Biochemist: What are the two sequences?

Structural biologist: The target is an AlpA family phage regulatory protein from Pseudomonadota: MPFHLPPPTNLDTLPNGCLIPVRDVARYTGIAIPTIWRWSASGRFPRAIRIGSRCTRWRIHEVRAWISDPTGWGTPHATEDSQ

The starting binder is an antibody Fv: VH: EVKLHQSGAELVNPGASVKISCKAPGYTFTNGDMEWVKQRPGHGLEWIGEIFPGNGDTNYNEKFKDKATFTADTSSNTAYMQLSSLTSDDSAVYYCAKFYEGYWGQGTTVTVSS VL: DIELTQSPSSMYASLGERVTITCKASQDIDDILNWFQQKPGKSPKTLIYHADVLEDGVPSRFSGSGSGQDYSLIISSLEFEDMGIYYCLQDLSVPLTFGGGTKLELK

The two are predicted to dock like this:
Amino acid sequence: MPFHLPPPTNLDTLPNGCLIPVRDVARYTGIAIPTIWRWSASGRFPRAIRIGSRCTRWRIHEVRAWISDPTGWGTPHATEDSQ
Amino acid sequence: EVKLHQSGAELVNPGASVKISCKAPGYTFTNGDMEWVKQRPGHGLEWIGEIFPGNGDTNYNEKFKDKATFTADTSSNTAYMQLSSLTSDDSAVYYCAKFYEGYWGQGTTVTVSS
Amino acid sequence: DIELTQSPSSMYASLGERVTITCKASQDIDDILNWFQQKPGKSPKTLIYHADVLEDGVPSRFSGSGSGQDYSLIISSLEFEDMGIYYCLQDLSVPLTFGGGTKLELK
Repeated sequence: MPFHLPPPTNLDTLPNGCLIPVRDVARYTGIAIPTIWRWSASGRFPRAIRIGSRCTRWRIHEVRAWISDPTGWGTPHATEDSQ
Repeated sequence: EVKLHQSGAELVNPGASVKISCKAPGYTFTNGDMEWVKQRPGHGLEWIGEIFPGNGDTNYNEKFKDKATFTADTSSNTAYMQLSSLTSDDSAVYYCAKFYEGYWGQGTTVTVSS
Repeated sequence: DIELTQSPSSMYASLGERVTITCKASQDIDDILNWFQQKPGKSPKTLIYHADVLEDGVPSRFSGSGSGQDYSLIISSLEFEDMGIYYCLQDLSVPLTFGGGTKLELK
């Protein structure tokens, strides 16, 4: 088949450093592919990373962070502290 | 609602040039390729090429590389395609599109008169 | 260049029929295939991304399937508004290429 590797059967086991394509982002989040692109562009979802000509990926750790707090994505923690 | 807005129809003489504009929403203009597509009656859809407005990189279908030139203006979120040395074979509807977002322009009809 | 061969080039179907349109690629395209619908005088409309993911607002009677070189668009129960021309597109490599189209007409 395609000739990527076989589809991962369990995205929960991937290391945080992994980059995943849009189809795996859709499987992991339940978000439709066009929405992933639109929300990445608008800052509502982790940014896509262009790693080559026509090759775009997402950092799985950012996707996991988004899943934990979708409405808070893009809001930085204020660490004002203190010195 | 139409997310990509193209310039209006053109009626031109053979040998002339035209420049078609395509305005996109600012949030998506530099985040993905803008595609250009030709449709002549009876010929289906043909990919002309693309520009990545984020860095200006282009890819042209070999068939169109001496016909079409792409540019992008990030200050106005507008991509352009110039068609040169027009002939009757260039009479068509031309579309801009962003395939990843599923956006298509409304089309620009170019008619090359004799 | 990757060629896409659509079949049939045109067809007639009755309301309520199951319709299958195929797109065969000249090489493996790793599911990076989109389907569009175009009605006369209108821009193309995206139906399906990545072989099988429906665009928002597309009726659930549309589905896509396939892998490797062989892909299909399926309309489970044809409705009047489904008449038009259907195109596949591979988005794996430059030059991007469309299939030749399938014209779907009411019988």

Biochemist: Where is the site?

Structural biologist: It covers the target's helical stretch from Ile33 to Ser42, plus Arg50 on a strand and Arg54 in a loop. Numbering runs sequentially along each chain, and residues given without a chain are the target's. Structures and binding effects alike are computed, not measured, and may be mistaken. Each candidate is compared with the template, the best design so far.

Biochemist: Heavy-chain Glu101 packs against Trp37 and Arg38, with a backbone hydrogen bond to Arg38, which light-chain Glu55 salt-bridges. What is your verdict on heavy-chain Glu101 to Asp with light-chain Glu55 to Lys?

Structural biologist: Unfavourable; predicted binding goes down. No reliable pose emerges. Aspartate may lack the reach, and lysine would repel Arg38.

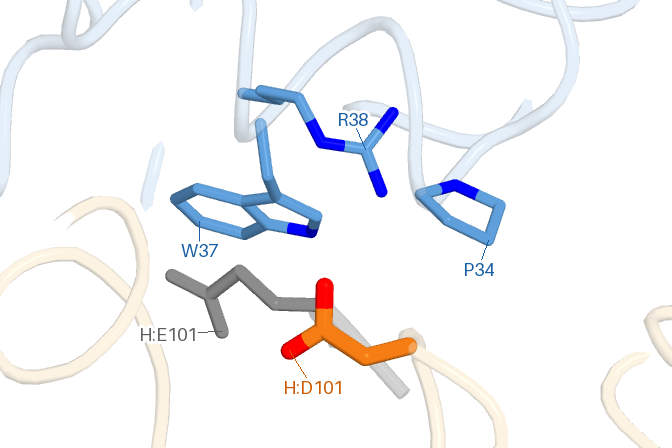
Heavy-chain Glu101 to Asp near Pro34, Trp37 and Arg38, with the old side chain gray, the new orange and target residues blue. Each close-up shows one of several predicted models, with close polar atoms joined by dashes; the text counts only contacts that most of the models share.

Biochemist: Heavy-chain Asp33 salt-bridges Arg50, while light-chain Asp30 has no stable contact. With heavy-chain Asp33 to Pro, heavy-chain Glu101 to Asp and light-chain Asp30 to Glu, does the candidate hold on as well?

Structural biologist: No, it is predicted to hold less well. Its placement is uncertain, but proline cannot supply a charge for Arg50.

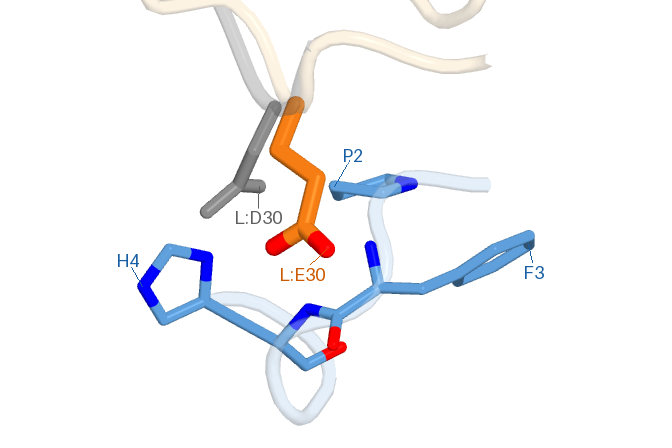
Light-chain Asp30 to Glu, overlaid on the template's pose, with Pro2, Phe3 and His4.

Biochemist: Light-chain Tyr49, in the framework, rests on Pro34, and light-chain Leu96 on Arg54. How do light-chain Tyr49 to Arg and Leu96 to Val rank?

Structural biologist: Below the template in predicted binding, with no dependable pose. Losing the ring and shortening the leucine could both weaken packing.

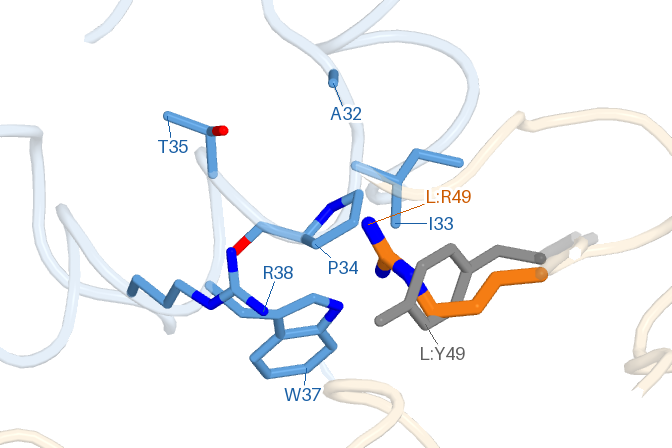
Light-chain Tyr49 to Arg, overlaid on the template's pose, near Ile33, Pro34 and Arg38.

Biochemist: Your verdict on heavy-chain Asp33 to Glu, at the Arg50 salt bridge, with light-chain Val94 to Ala, where the valine grazes Arg54?

Structural biologist: Unfavourable; modelled binding falls. The pose is unresolved. The charge is retained, so side-chain length may matter at either position.

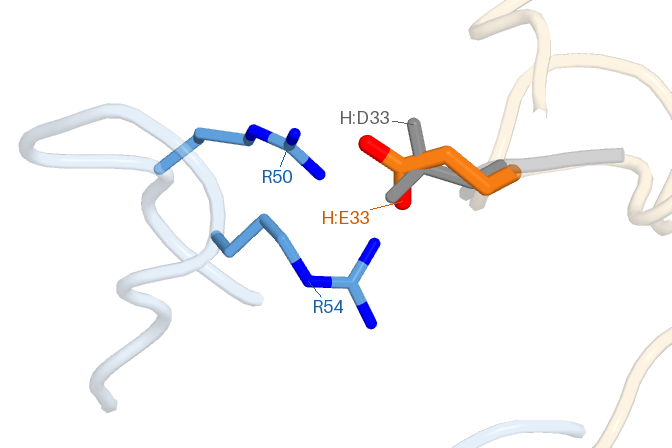
Heavy-chain Asp33 to Glu, overlaid on the template's pose, with Arg50 and Arg54.

Biochemist: Take heavy-chain Glu101 to Arg, at Trp37 and Arg38; light-chain Asp28 to Arg, where there is no lasting contact; and light-chain Val94 to Thr, beside Arg54. Does the grip survive?

Structural biologist: It is expected to loosen, and no clear pose forms. Turning acids into arginines probably suits this positive surface poorly.

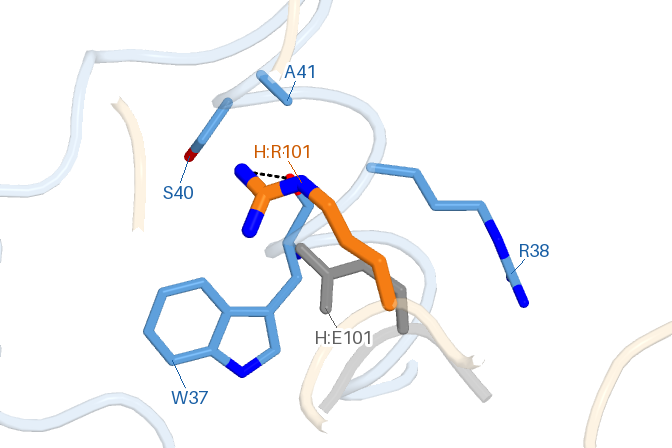
Heavy-chain Glu101 to Arg with Trp37, Arg38, Ser40 and Ala41.

Biochemist: Light-chain Asp91 salt-bridges Arg54, and light-chain Asp30 has no regular partner. Where do light-chain Asp30 to Leu and Asp91 to Gln rank?

Structural biologist: Below the template, by prediction, without a trustworthy pose. Glutamine can hydrogen-bond but cannot offset Arg54's charge, which may contribute.

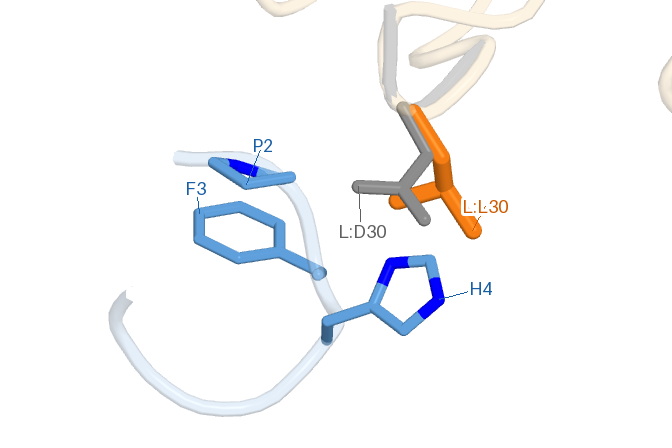
Light-chain Asp30 to Leu, overlaid on the template's pose, with Pro2, Phe3 and His4.

Biochemist: What about heavy-chain Asn31 to Gly, light-chain Asp91 to Tyr and light-chain Val94 to Ser? The first original packs against Ala41; the others respectively salt-bridge and brush Arg54.

Structural biologist: Unfavourable; computed binding drops. The placement is doubtful, though Arg54 would again lose an acid, and glycine offers Ala41 no side chain.

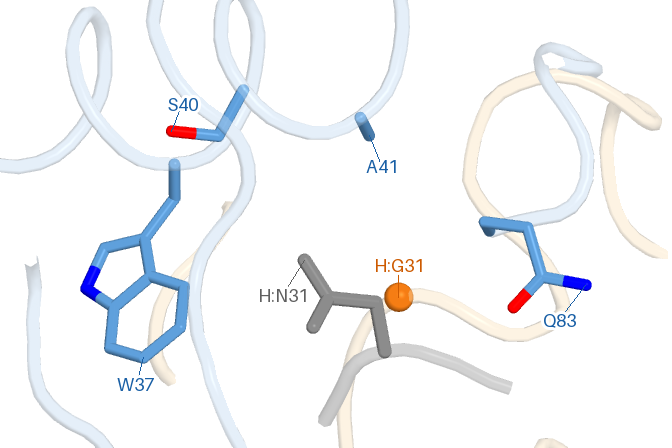
Heavy-chain Asn31 to Gly with Trp37, Ser40, Ala41 and Gln83.

Biochemist: Does it hold as well with heavy-chain Asp33 to Gly and light-chain Tyr49 to Glu, changing the partners of Arg50 and Pro34?

Structural biologist: No, the predicted hold is weaker, with no settled pose. An acid added elsewhere seemingly cannot replace that salt bridge and ring.

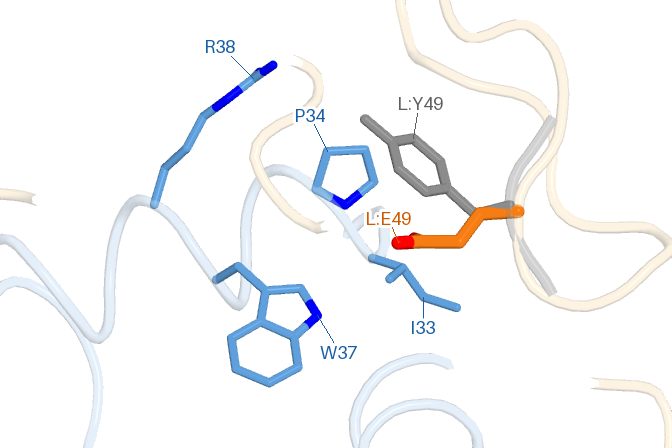
Light-chain Tyr49 to Glu, overlaid on the template's pose, with Ile33, Pro34, Trp37 and Arg38.

Biochemist: Heavy-chain Gly32 has no consistent contact, and light-chain Glu55 pairs with Arg38. How do heavy-chain Gly32 to Ser and light-chain Glu55 to Asp rank?

Structural biologist: Above the template in predicted binding, so both carry forward. The serine packs against Trp37, and the aspartate keeps the Arg38 salt bridge. Arg54 gains a backbone hydrogen bond with light-chain Asp91 but loses its salt bridge to heavy-chain Glu35. Filling space beside Trp37 may help, though neither substitution is tested alone.

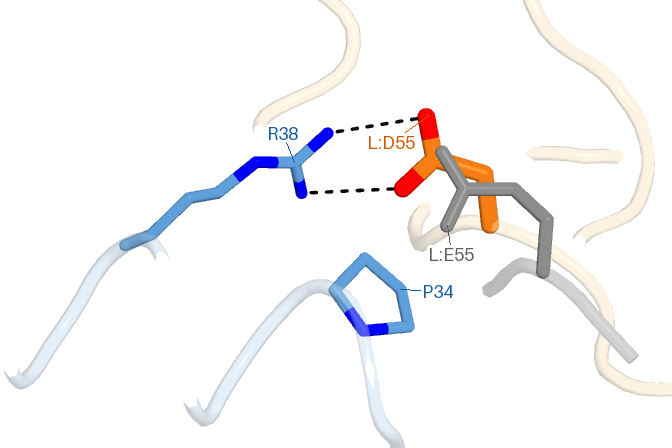
Light-chain Glu55 to Asp with Pro34 and Arg38.

Biochemist: Your verdict on light-chain Tyr49 to Lys and Leu96 to Ile, where the originals lean on Pro34 and Arg54?

Structural biologist: Strongly unfavourable; predicted binding falls sharply, and no convincing pose remains. Pro34 may prefer a flat ring to any charged side chain, though the isoleucine's branching could also matter.

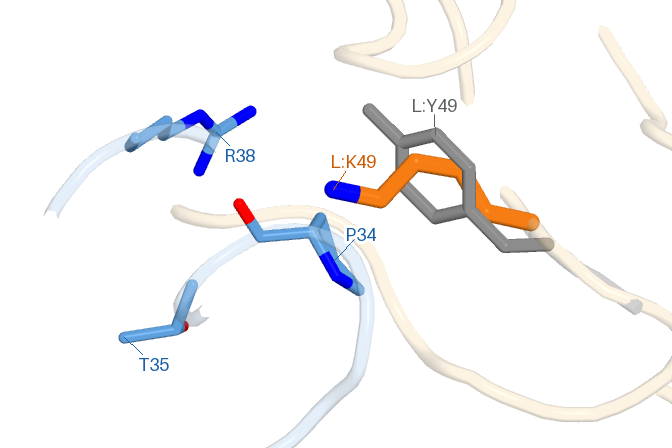
Light-chain Tyr49 to Lys, overlaid on the template's pose, with Pro34, Thr35 and Arg38.

Biochemist: Heavy-chain Ser32 touches Trp37, while heavy-chain Glu50 packs against and salt-bridges Arg54. Does it hold as well with heavy-chain Ser32 to Asn and Glu50 to Asp?

Structural biologist: Yes, even better in the prediction, and this becomes the template. The asparagine stays against Trp37. The aspartate keeps only the salt bridge, and heavy-chain Asp33 and Glu35 now pair with Arg54 too, although light-chain Asp91 loses its backbone hydrogen bond. Perhaps the shorter acid lets Arg54 settle among several carboxylates.

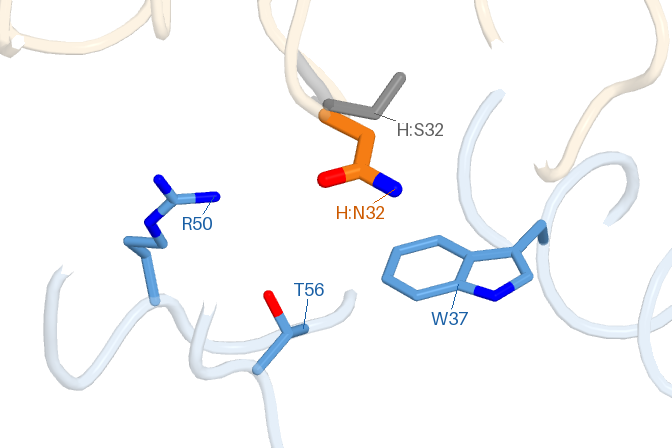
Heavy-chain Ser32 to Asn with Trp37, Arg50 and Thr56.

Biochemist: In this template, heavy-chain Asn59 hydrogen-bonds to Ser53, and light-chain Asp30 makes a salt bridge and backbone hydrogen bond with Arg23. Where do heavy-chain Asn59 to Tyr and light-chain Asp30 to Glu rank?

Structural biologist: Far below it in modelled binding. The tyrosine finds no steady partner, and the glutamate only skims Arg23. Both polar contacts probably depend on a short side chain's geometry.

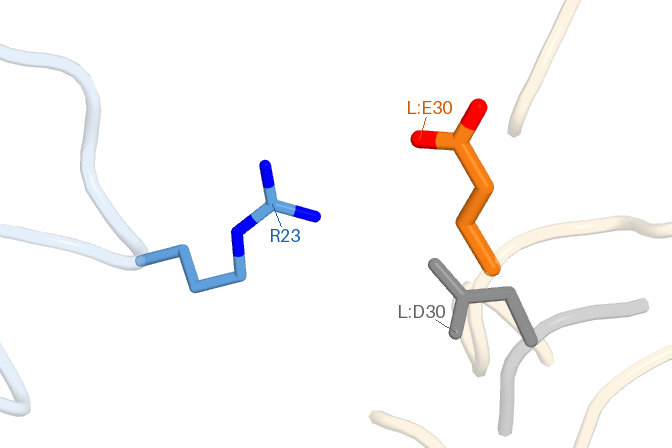
Light-chain Asp30 to Glu with Arg23.

Biochemist: Your verdict on heavy-chain Asn31 to Met, heavy-chain Asn32 to Ser and light-chain Leu54 to Phe? The originals pack against Ala41, pack against Trp37 and graze Pro34, respectively.

Structural biologist: Favourable; predicted binding goes up, and all three enter the template. Methionine and serine keep those partners, phenylalanine lightly touches Ala32 and Pro34, and light-chain Val53 now packs against Ile33. Better nonpolar packing is plausible, but no single substitution can take the credit.

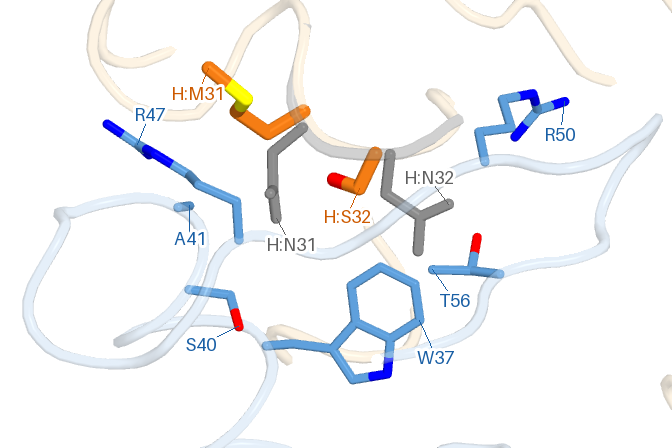
Heavy-chain Asn31 to Met and Asn32 to Ser near Trp37, Ala41 and Arg50.

Biochemist: Heavy-chain Tyr103 now just brushes Arg38, as light-chain Asp31 does Arg23. Does it hold as well with heavy-chain Tyr103 to Gly and light-chain Asp31 to Leu?

Structural biologist: No, less well by prediction. The leucine packs against Arg23, but the glycine makes no stable contact, and heavy-chain Glu101 comes off Trp37. The tyrosine may support that loop.

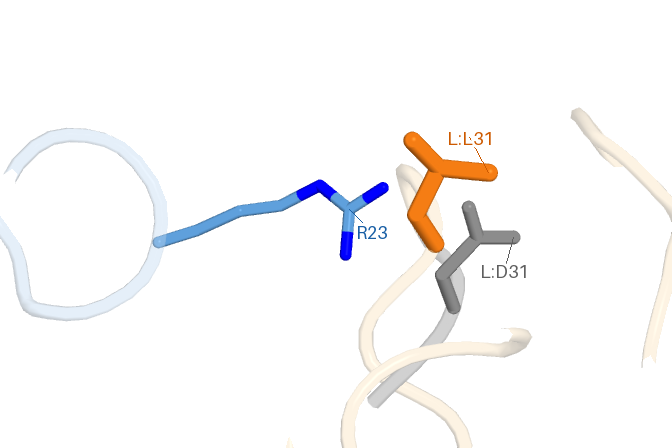
Light-chain Asp31 to Leu with Arg23.

Biochemist: How do heavy-chain Glu101 to Leu and light-chain Asp56 to Ser rank? The glutamate engages Trp37 and Arg38; the aspartate grazes Thr35.

Structural biologist: Far below the template in computed binding. The leucine loses contact, the serine skims Ala32, and the pose shifts. Heavy-chain Phe99 reaches Trp37, and heavy-chain Tyr100 meets Arg54 and Thr56. However, heavy-chain Ser32 leaves Trp37, heavy-chain Asp33 leaves Arg54 and light-chain Asp30 leaves Arg23. The glutamate probably anchors the original orientation.

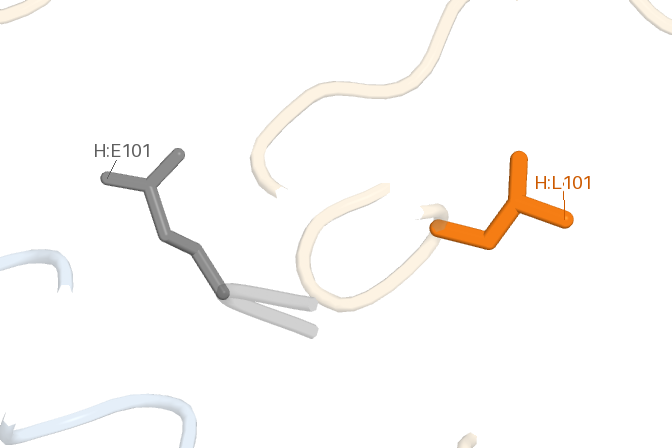
Heavy-chain Glu101 to Leu, with the old binder overlaid on the new pose and no target residue close enough to draw.

Biochemist: Which design is best overall?

Structural biologist: The one with heavy-chain Met31, Ser32 and Asp50 and light-chain Phe54 and Asp55. It is predicted to bind far better than the start, with a confidently modelled interface: VH: EVKLHQSGAELVNPGASVKISCKAPGYTFTMSDMEWVKQRPGHGLEWIGDIFPGNGDTNYNEKFKDKATFTADTSSNTAYMQLSSLTSDDSAVYYCAKFYEGYWGQGTTVTVSS VL: DIELTQSPSSMYASLGERVTITCKASQDIDDILNWFQQKPGKSPKTLIYHADVFDDGVPSRFSGSGSGQDYSLIISSLEFEDMGIYYCLQDLSVPLTFGGGTKLELK

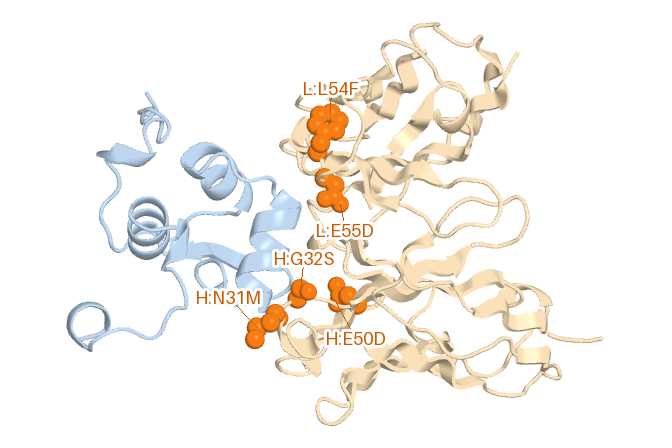
The final complex, target pale blue and binder pale orange, with side chains that differ from the start as orange spheres.

Biochemist: What does this target want from a binder?

Structural biologist: The predictions favour well-placed acids for its arginines: heavy-chain Asp33, Glu35 and Asp50 and light-chain Asp91 around Arg54, with heavy-chain Asp33 also serving Arg50; light-chain Asp55 and heavy-chain Glu101 at Arg38; and light-chain Asp30 at Arg23. Heavy-chain Asn59 supplies a hydrogen bond to Ser53.

They also favour packing along the helix: light-chain Tyr49, His50 and Val53 around Ile33 and Pro34, heavy-chain Tyr100 and a small polar heavy-chain residue 32 against Trp37, and heavy-chain Tyr27 and Met31 at Ala41.

Although substitutions always come in combination, the predictions argue against adding positive charge, removing those acids, replacing light-chain Tyr49 with a charged residue, or treating aspartate and glutamate as interchangeable.